Researcher: How does a small protein grip a site made of loops, where aromatic and aliphatic side chains lie among charges and polar backbone groups? The target is a BspA family leucine-rich repeat surface protein from Campylobacter, possibly just one domain of it.

Target sequence: MLQSDFKGLKYWDVSNVKSMTSMFEGCENFNQDLSSWDISKVKNMDFMFENCVNFNQDLSNWDTSKVDYMHKMFRNCHKLDKSIAQKWKLDQDYLF

Starting minibinder, 63 residues: MLERLVFEKGNYLLIERNGRWYIEDKDTGRRYSGEDPEEALLKAAVRFNLSDEEIREIRERIR

Predicted starting complex, target first:
């Protein structure tokens, strides 16, 4: 469970990260803009934002076409616009 | 010992073993793992509310 605002997360170099499974799972206050992250090598985002109940950042610019797993990536993200599923050409029930 | 203790703060351990990284809550034994050092450090920073100072210290040990 996390609360903290890591002012450097936006600038974190994740370009060599291969898995973000459960990265922010259960971080109920998490709501940082990660749109600048280079996720080009990430293969697994399963549960990445599960239970981030306040998360509402627009990640539609992420190229998720090479991500193999995104199961329940946004489960219980009550403030997130579900239209991102259509933008990524994925089943809404798969992501949410 | 095959495990190397990288960082301990309060109730949490950050462990390296054979190139894999683990974060453990000592009370529950709950672990999060990462195959990349940056993945593990980010998870630890988020879950343990690490300061910028602690993050820099851990990075020096991951190198």
């Amino acid at each position: 469970m996390l609360q903290s605002d890591f002012k450097g997360l936006k600038y974190w170099d994740v370009s060599n990260v291969k898995s973000m499974t459960s990265m922010f799972e259960g971080c109920e206050n998490f709501n940082q803009d990660l749109s600048s992250w280079d996720i080009s090598k990430v293969k697994n985002m399963d549960f990445m934002f599960e239970n981030c109940v306040n998360f509402n950042q627009d990640l539609s610019n992420w190229d998720t076409s090479k991500v193999d797993y995104m199961h329940k990536m946004f489960r219980n993200c009550h403030k997130l616009d579900k239209s991102i599923a259509q933008k990524w050409k994925l089943d809404q029930d798969y992501l949410f | 010992m095959l495990e190397r203790l990288v960082f301990e703060k309060g109730n949490y351990l950050l462990i390296e073993r054979n190139g894999r990284w683990y974060i453990e809550d000592k009370d529950t034994g709950r672990r999060y793992s990462g195959e990349d050092p940056e993945e593990a450090l980010l998870k630890a920073a988020v879950r343990f509310n690490l300061s910028d100072e602690e993050i820099r210290e851990i990075r020096e040990r991951i190198r």

Modeller: Every structure and outcome here reflects a computed view of the interface, not a laboratory measurement. Initially, the binder's first helix lays L41, L42 and V46 against a hydrophobic patch including target W12, M23 and F24, while its K43 and R47 hydrogen-bond to target backbone. I55, on the second helix, also meets target W12.

Researcher: The first round is L42T+R59V. Binder L42 rests against target L9, W12, M23 and W37, while R59, on the second helix, grazes W12. What happens?

Modeller: Predicted binding is greatly reduced, and no reliable pose emerges. Threonine's hydroxyl probably suits this greasy patch poorly, though R59V may contribute.

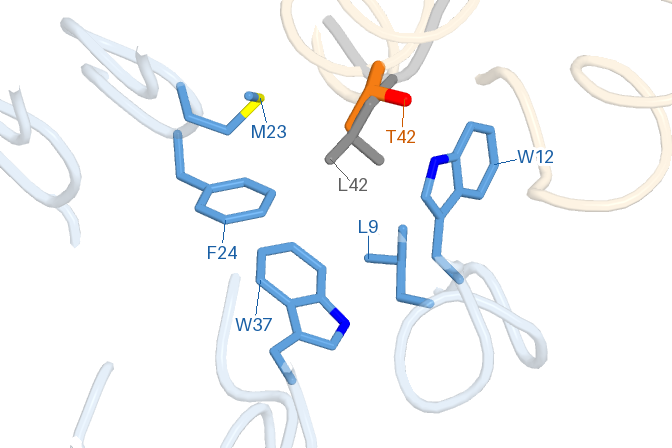
L42T laid onto the earlier pose, with the old side chain gray, the new one orange, and target L9, W12, M23 and W37 blue. Only one of the repeated predictions is pictured each time, with dashes for its possible hydrogen bonds; the text counts only contacts that most of the models share.

Researcher: What about R30K+L42F? It changes the same leucine, plus a binder strand residue that brushes target E25.

Modeller: This is a far poorer predicted binder, with no dependable placement. The rigid ring may be too bulky for the leucine's space, but its effect is not isolated.

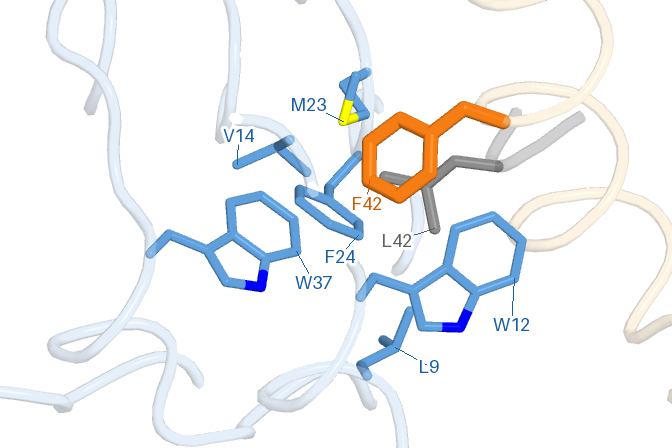
L42F among target L9, W12, M23 and W37.

Researcher: A45G+R47H alters the first helix. What do the original residues touch, and how does it fare?

Modeller: A45 scarcely reaches target F6. R47 lies against target F24 and hydrogen-bonds to the backbone of S22, M23 and E25. The pair is computed to be strongly unfavorable. There is no trustworthy pose to inspect, but glycine could loosen the helix.

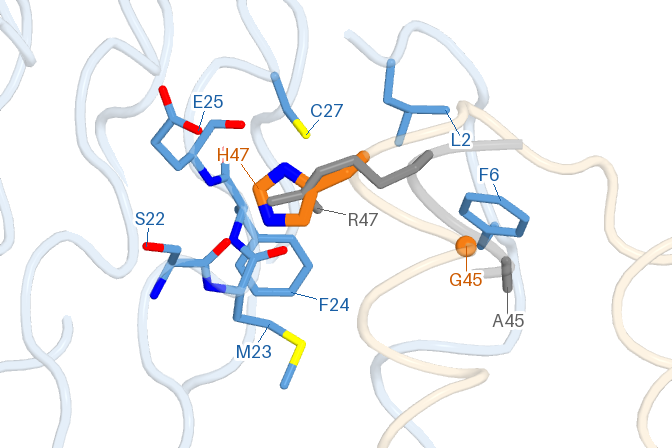
A45G+R47H laid onto the earlier pose, near target F6, S22, M23, F24 and E25.

Researcher: E38R+A45V replaces that alanine and a first-helix glutamate that lightly touches target W12 and V17. And the result?

Modeller: Predicted binding is reduced, and the pose is uncertain. Valine, like glycine, favors helices less than alanine does, although the charge reversal could also matter.

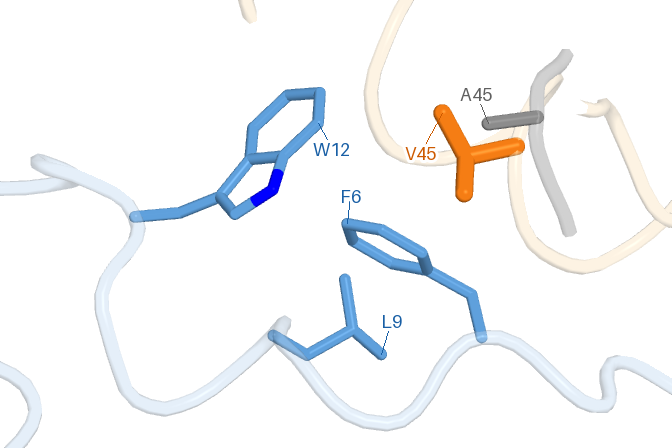
A45V beside target F6, L9 and W12.

Researcher: R47H+R59W changes the backbone-binding arginine and the one grazing target W12. How does that compare?

Modeller: Predicted binding is essentially unchanged, so neither mutation is kept. H47 hydrogen-bonds to target M23's backbone and meets F24 and C27, W59 leans on target W12, and binder D36 gains a salt bridge to target K18. Histidine can evidently be tolerated, which casts suspicion on A45G in the earlier pairing.

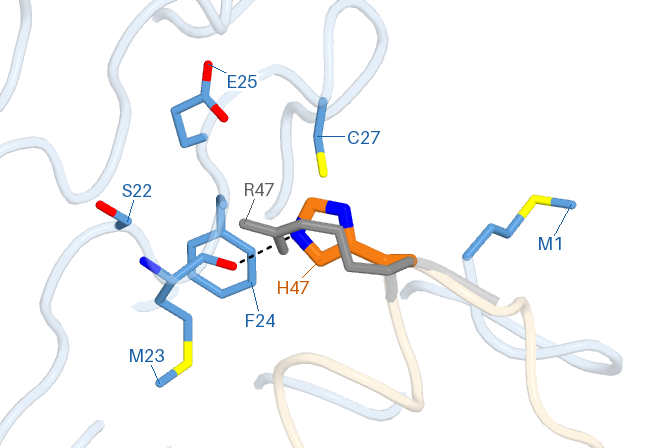
R47H with target S22, M23, F24, E25 and C27.

Researcher: And D36S+E39R? In the starting design, loop residue D36 skims target N16, V17 and K18, and E39, on the first helix, sits against target S19.

Modeller: The combination is computed to be highly unfavorable, leaving no convincing pose. Removing acids and adding arginine near target K18 may create repulsion.

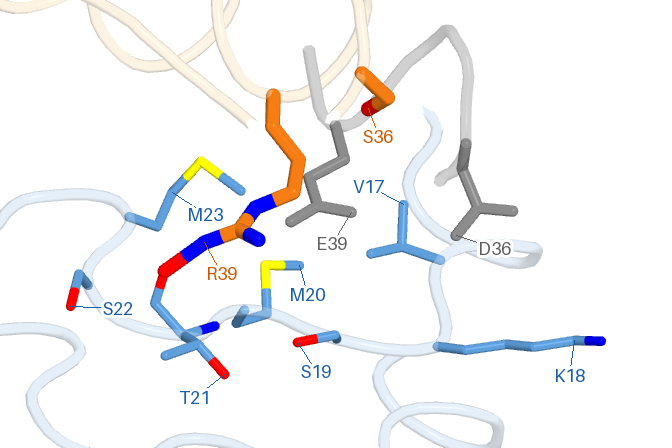
D36S+E39R near target V17, K18 and S19.

Researcher: R30Q+L42R returns to the arginine near target E25 and the leucine in the hydrophobic patch. What follows?

Modeller: Predicted binding is sharply reduced, and the binder cannot be placed with confidence. Burying a charge among target W12, M23 and W37 is the likely cost.

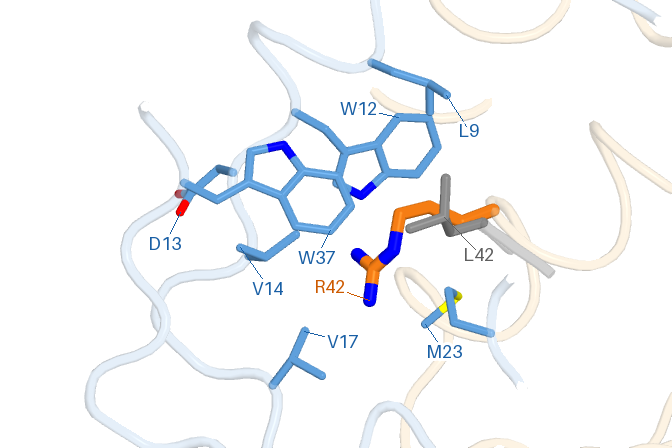
L42R laid onto the earlier pose, among target L9, W12, M23 and W37.

Researcher: R47H+L50M changes the arginine bonded to target S22, M23 and E25, and a loop leucine just reaching target F6. How does it do?

Modeller: It is a much better predicted binder and becomes the current lead. H47 keeps the backbone bond to target M23, M50 has no persistent contact, binder D36 pairs with target K18, and L42 loses target L9. The histidine and salt bridge also appeared with R59W without a gain, so M50 may matter, but the contacts do not explain how.

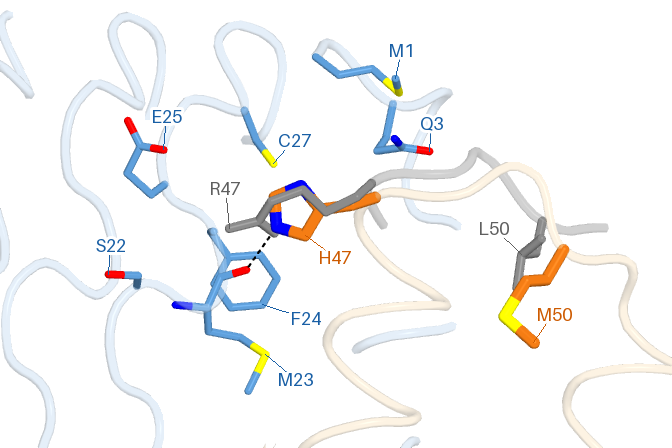
R47H+L50M with target M1, Q3, M23, F24 and E25.

Researcher: On that lead, what does L42V+I55Q do? L42 now contacts target W12, M20, M23 and W37, and I55 contacts W12.

Modeller: Predicted binding is greatly reduced, with no reliable pose. Shrinking one partner of target W12 while making another polar may remove too much cover in this design.

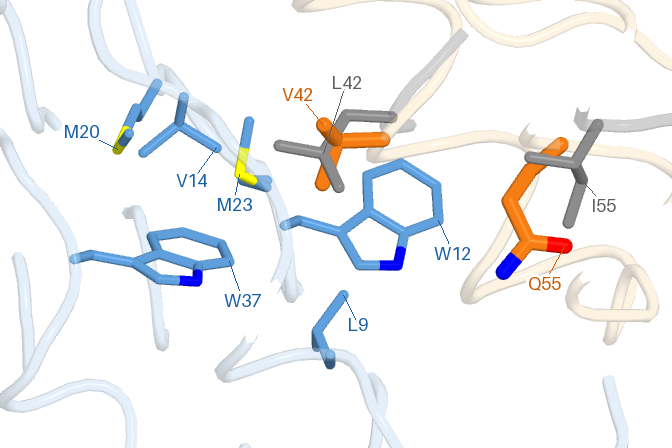
L42V+I55Q around target W12, M20, M23 and W37.

Researcher: Next comes D36S+R59W. D36 holds the salt bridge to target K18, and R59 now rests on target W12.

Modeller: That gives a far poorer predicted binder. W59 touches target W12 and D13, but S36 has no lasting contact. Losing the salt bridge plausibly contributes.

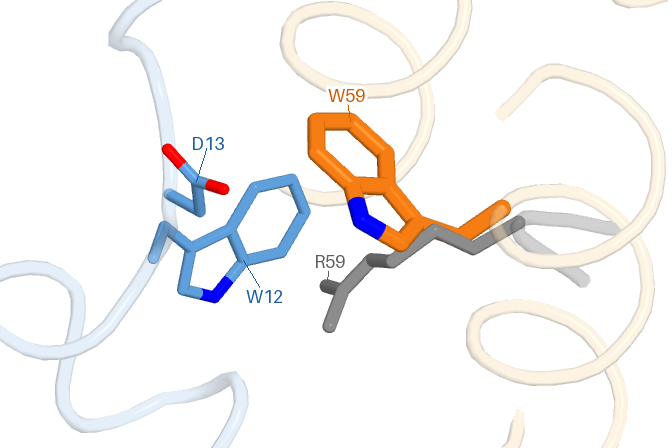
R59W beside target W12 and D13.

Researcher: What of D36S+I62L, pairing the same serine with a change at a second-helix residue that has no steady target partner?

Modeller: It is computed to be unfavorable. Neither new residue engages the target consistently, which again suggests that the aspartate's pairing with target K18 is useful.

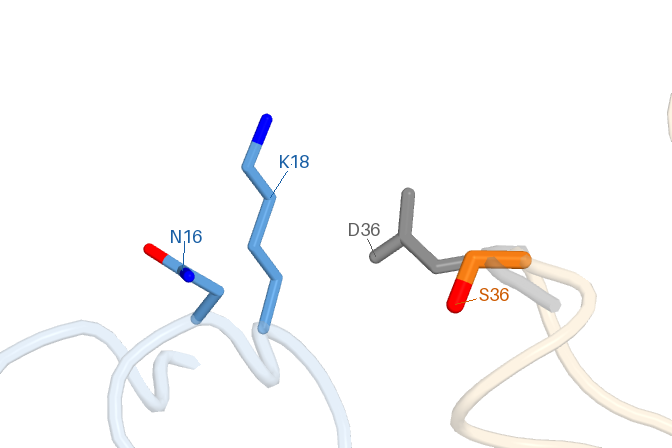
D36S near target N16 and K18.

Researcher: In E38M+R59Y, the old glutamate only brushes target V17, and the arginine lies on W12. What is predicted?

Modeller: Predicted binding is improved, and both mutations join the current lead. M38 and Y59 each contact target W12, and Y59 hydrogen-bonds to target D13's backbone. Enclosing the tryptophan more fully may outweigh the loss of D36's salt bridge and K43's bond to target T21. Neither mutation can be credited alone.

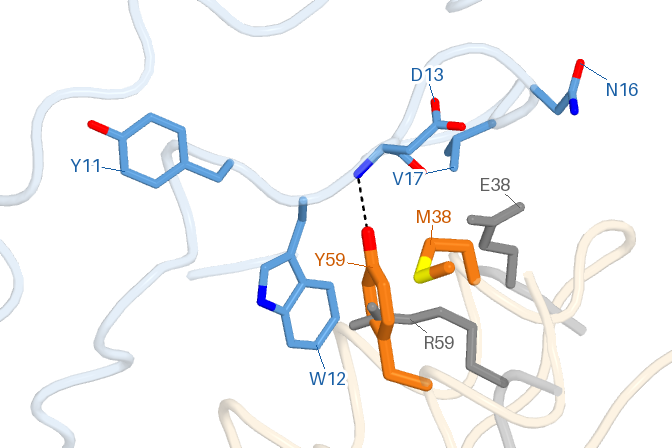
E38M+R59Y with target W12, D13 and V17.

Researcher: How about G29K+L42V? Strand residue G29 has no stable target contact, while L42 meets target L9, W12, M23 and W37.

Modeller: This pair is computed to be favorable and is carried forward. V42 sits against target W12, M23 and F24, K29 finds no steady partner, and binder D36 gains a bond to target K18's backbone. Unlike in the earlier valine round, I55 is intact and M38 and Y59 are present, so a smaller hydrophobe may now fit well. K29 could also contribute.

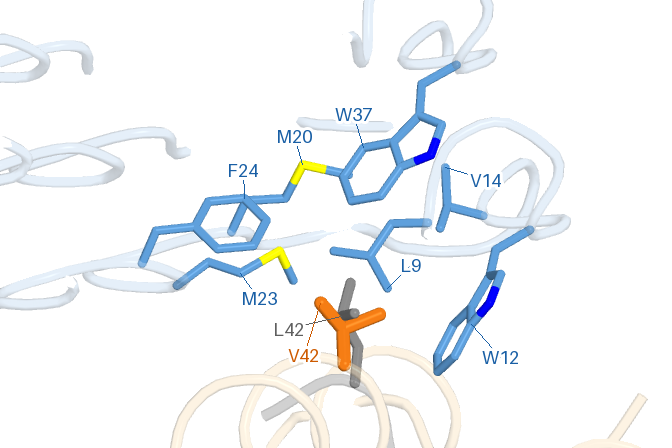
L42V among target L9, W12, M23, F24 and W37.

Researcher: D52L+I55Q falls on the second helix. What is there beforehand, and what results?

Modeller: D52 touches target K7 and lies near the like-charged D5, while I55 contacts target F6 and W12. Predicted binding is about unchanged, so the current lead stays. L52 settles against target D5 and F6, while Q55 hardly reaches the aromatics. Relief of repulsion may offset the lost packing.

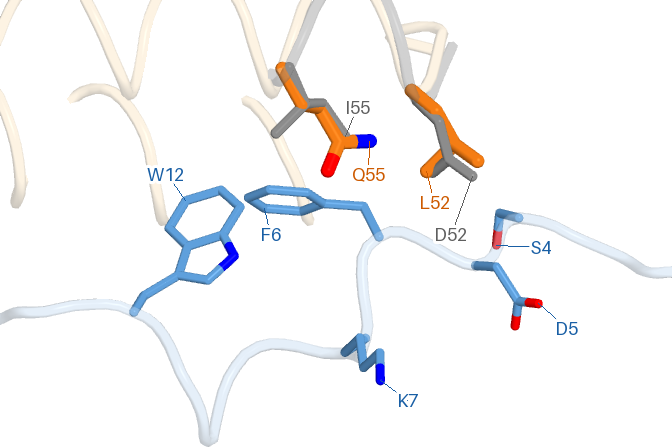
D52L+I55Q with target D5, F6, K7 and W12.

Researcher: And E39D+Y59W? E39 lies against target S19 and M23, and Y59 contacts target F6 and W12 while bonding to D13's backbone.

Modeller: Predicted binding is severely reduced, and no pose is dependable. Aspartate may be too short, and tryptophan lacks tyrosine's hydroxyl, but the effects cannot be separated.

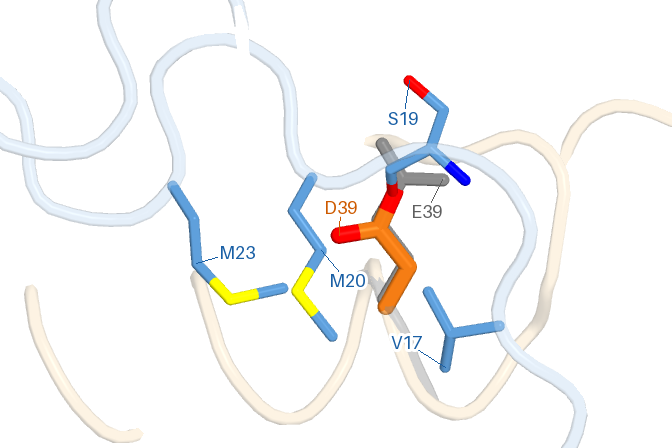
E39D near target S19 and M23.

Researcher: Consider D36I+R56D. D36 now holds target K18 by salt bridge and backbone hydrogen bond, and second-helix R56 leans on target F6.

Modeller: The variant is a poorer predicted binder. I36 touches target N16 and V17 instead, and D56 barely reaches F6. Nonpolar contact probably cannot replace the K18 interactions, though lost F6 packing may count too.

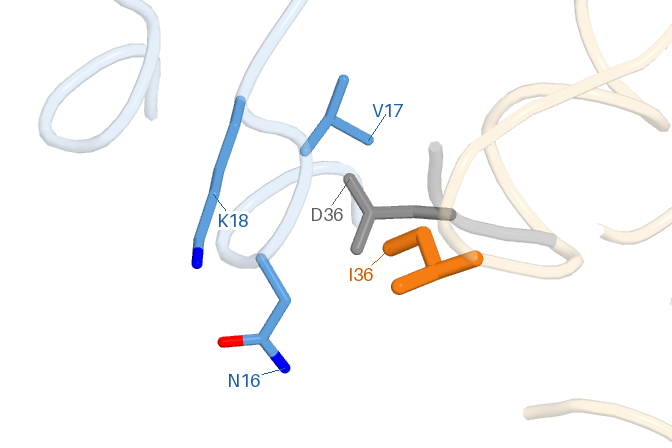
D36I beside target N16, V17 and K18.

Researcher: What happens with L41A+M50D? L41 rests on target W12, and M50 now makes a backbone hydrogen bond to target K7.

Modeller: It is computed to be very unfavorable. A41 only grazes target W12, binder M38 loses that ring too, and D50 makes no steady contact. Uncovering the tryptophan is a likely cause, perhaps alongside a disturbed binder loop.

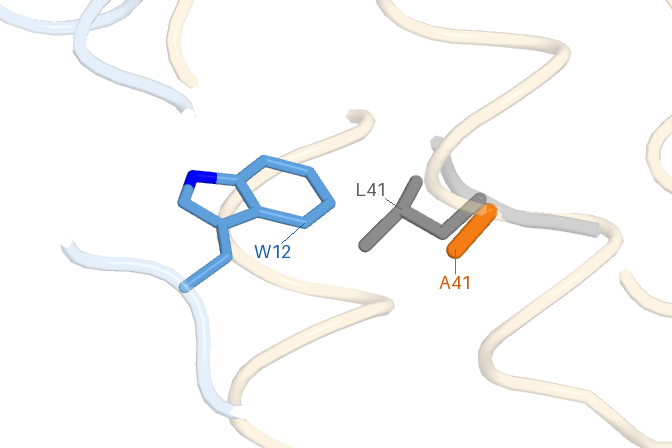
L41A beside target W12.

Researcher: E39I+V46N changes the glutamate on target S19 and M23, and a valine against target F24, C27 and F30. How does it fare?

Modeller: Predicted binding is greatly reduced, and the pose moves. I39 spreads over target S19, M20, T21 and M23, but N46 retains only C27. A polar amide probably suits that aromatic cluster badly.

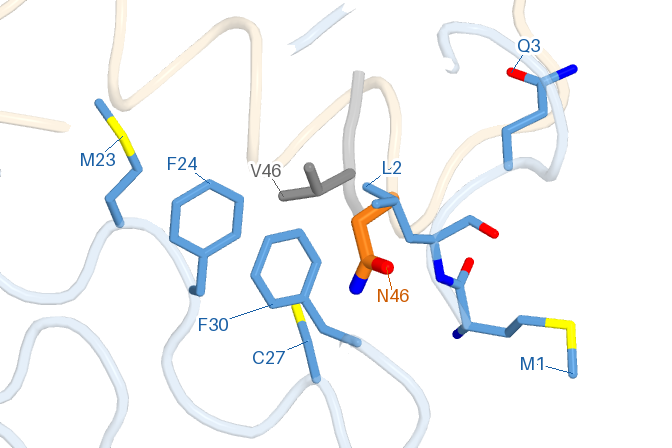
V46N with target F24, C27 and F30.

Researcher: And E39S+V46F, replacing the same residues with the same starting contacts?

Modeller: It is a much poorer predicted binder, also with a shifted pose. S39 hydrogen-bonds to target S19's backbone, and F46 contacts target L9, F24, C27 and F30, but binder A45 loses target W12 and H47 loses E25 and C27. The larger ring may displace the helix, although both rounds also remove E39.

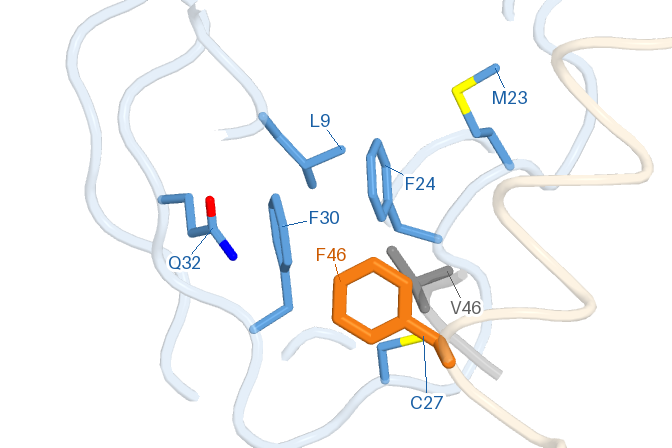
V46F among target L9, F24, C27 and F30.

Researcher: Which design comes out best overall?

Modeller: The one carrying G29K+E38M+L42V+R47H+L50M+R59Y. It is a far better predicted binder than the start, with a confidently modelled interface.

Final sequence: MLERLVFEKGNYLLIERNGRWYIEDKDTKRRYSGEDPMEALVKAAVHFNMSDEEIREIYERIR

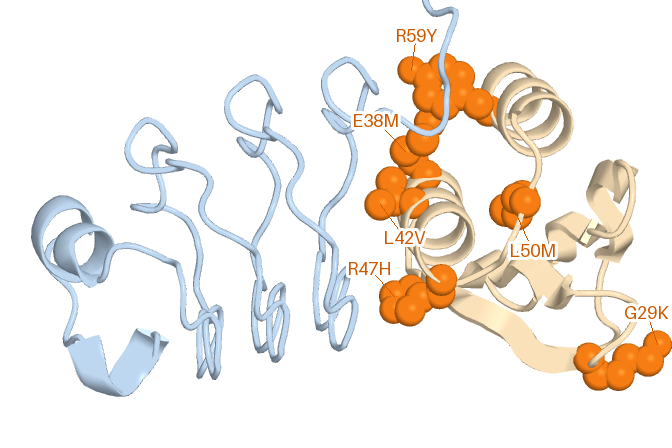
The whole final complex, with the target pale blue, the binder pale orange, and side chains that differ from the start as orange spheres.

Researcher: So what does this target want from a binder?

Modeller: The predictions favor a hydrophobic enclosure for target W12, built from binder M38, L41, V42, A45, I55 and Y59, with the tyrosine also bonding to target backbone. They favor modest aliphatic side chains at the center: leucine or valine at 42, depending on its neighbors, and valine at 46 against target F24, C27 and F30. Around the rim, they favor binder D36 facing target K18, E39 reaching target S19 and M23, and K43 and H47 bonding to loop backbone, with methionine at 50.

Because mutations came in pairs, the cautions are inferences. The predictions argue against polar, charged or aromatic residues at binder 42, asparagine or phenylalanine at 46, glycine or valine at 45, trimming L41, and replacing D36 or E39.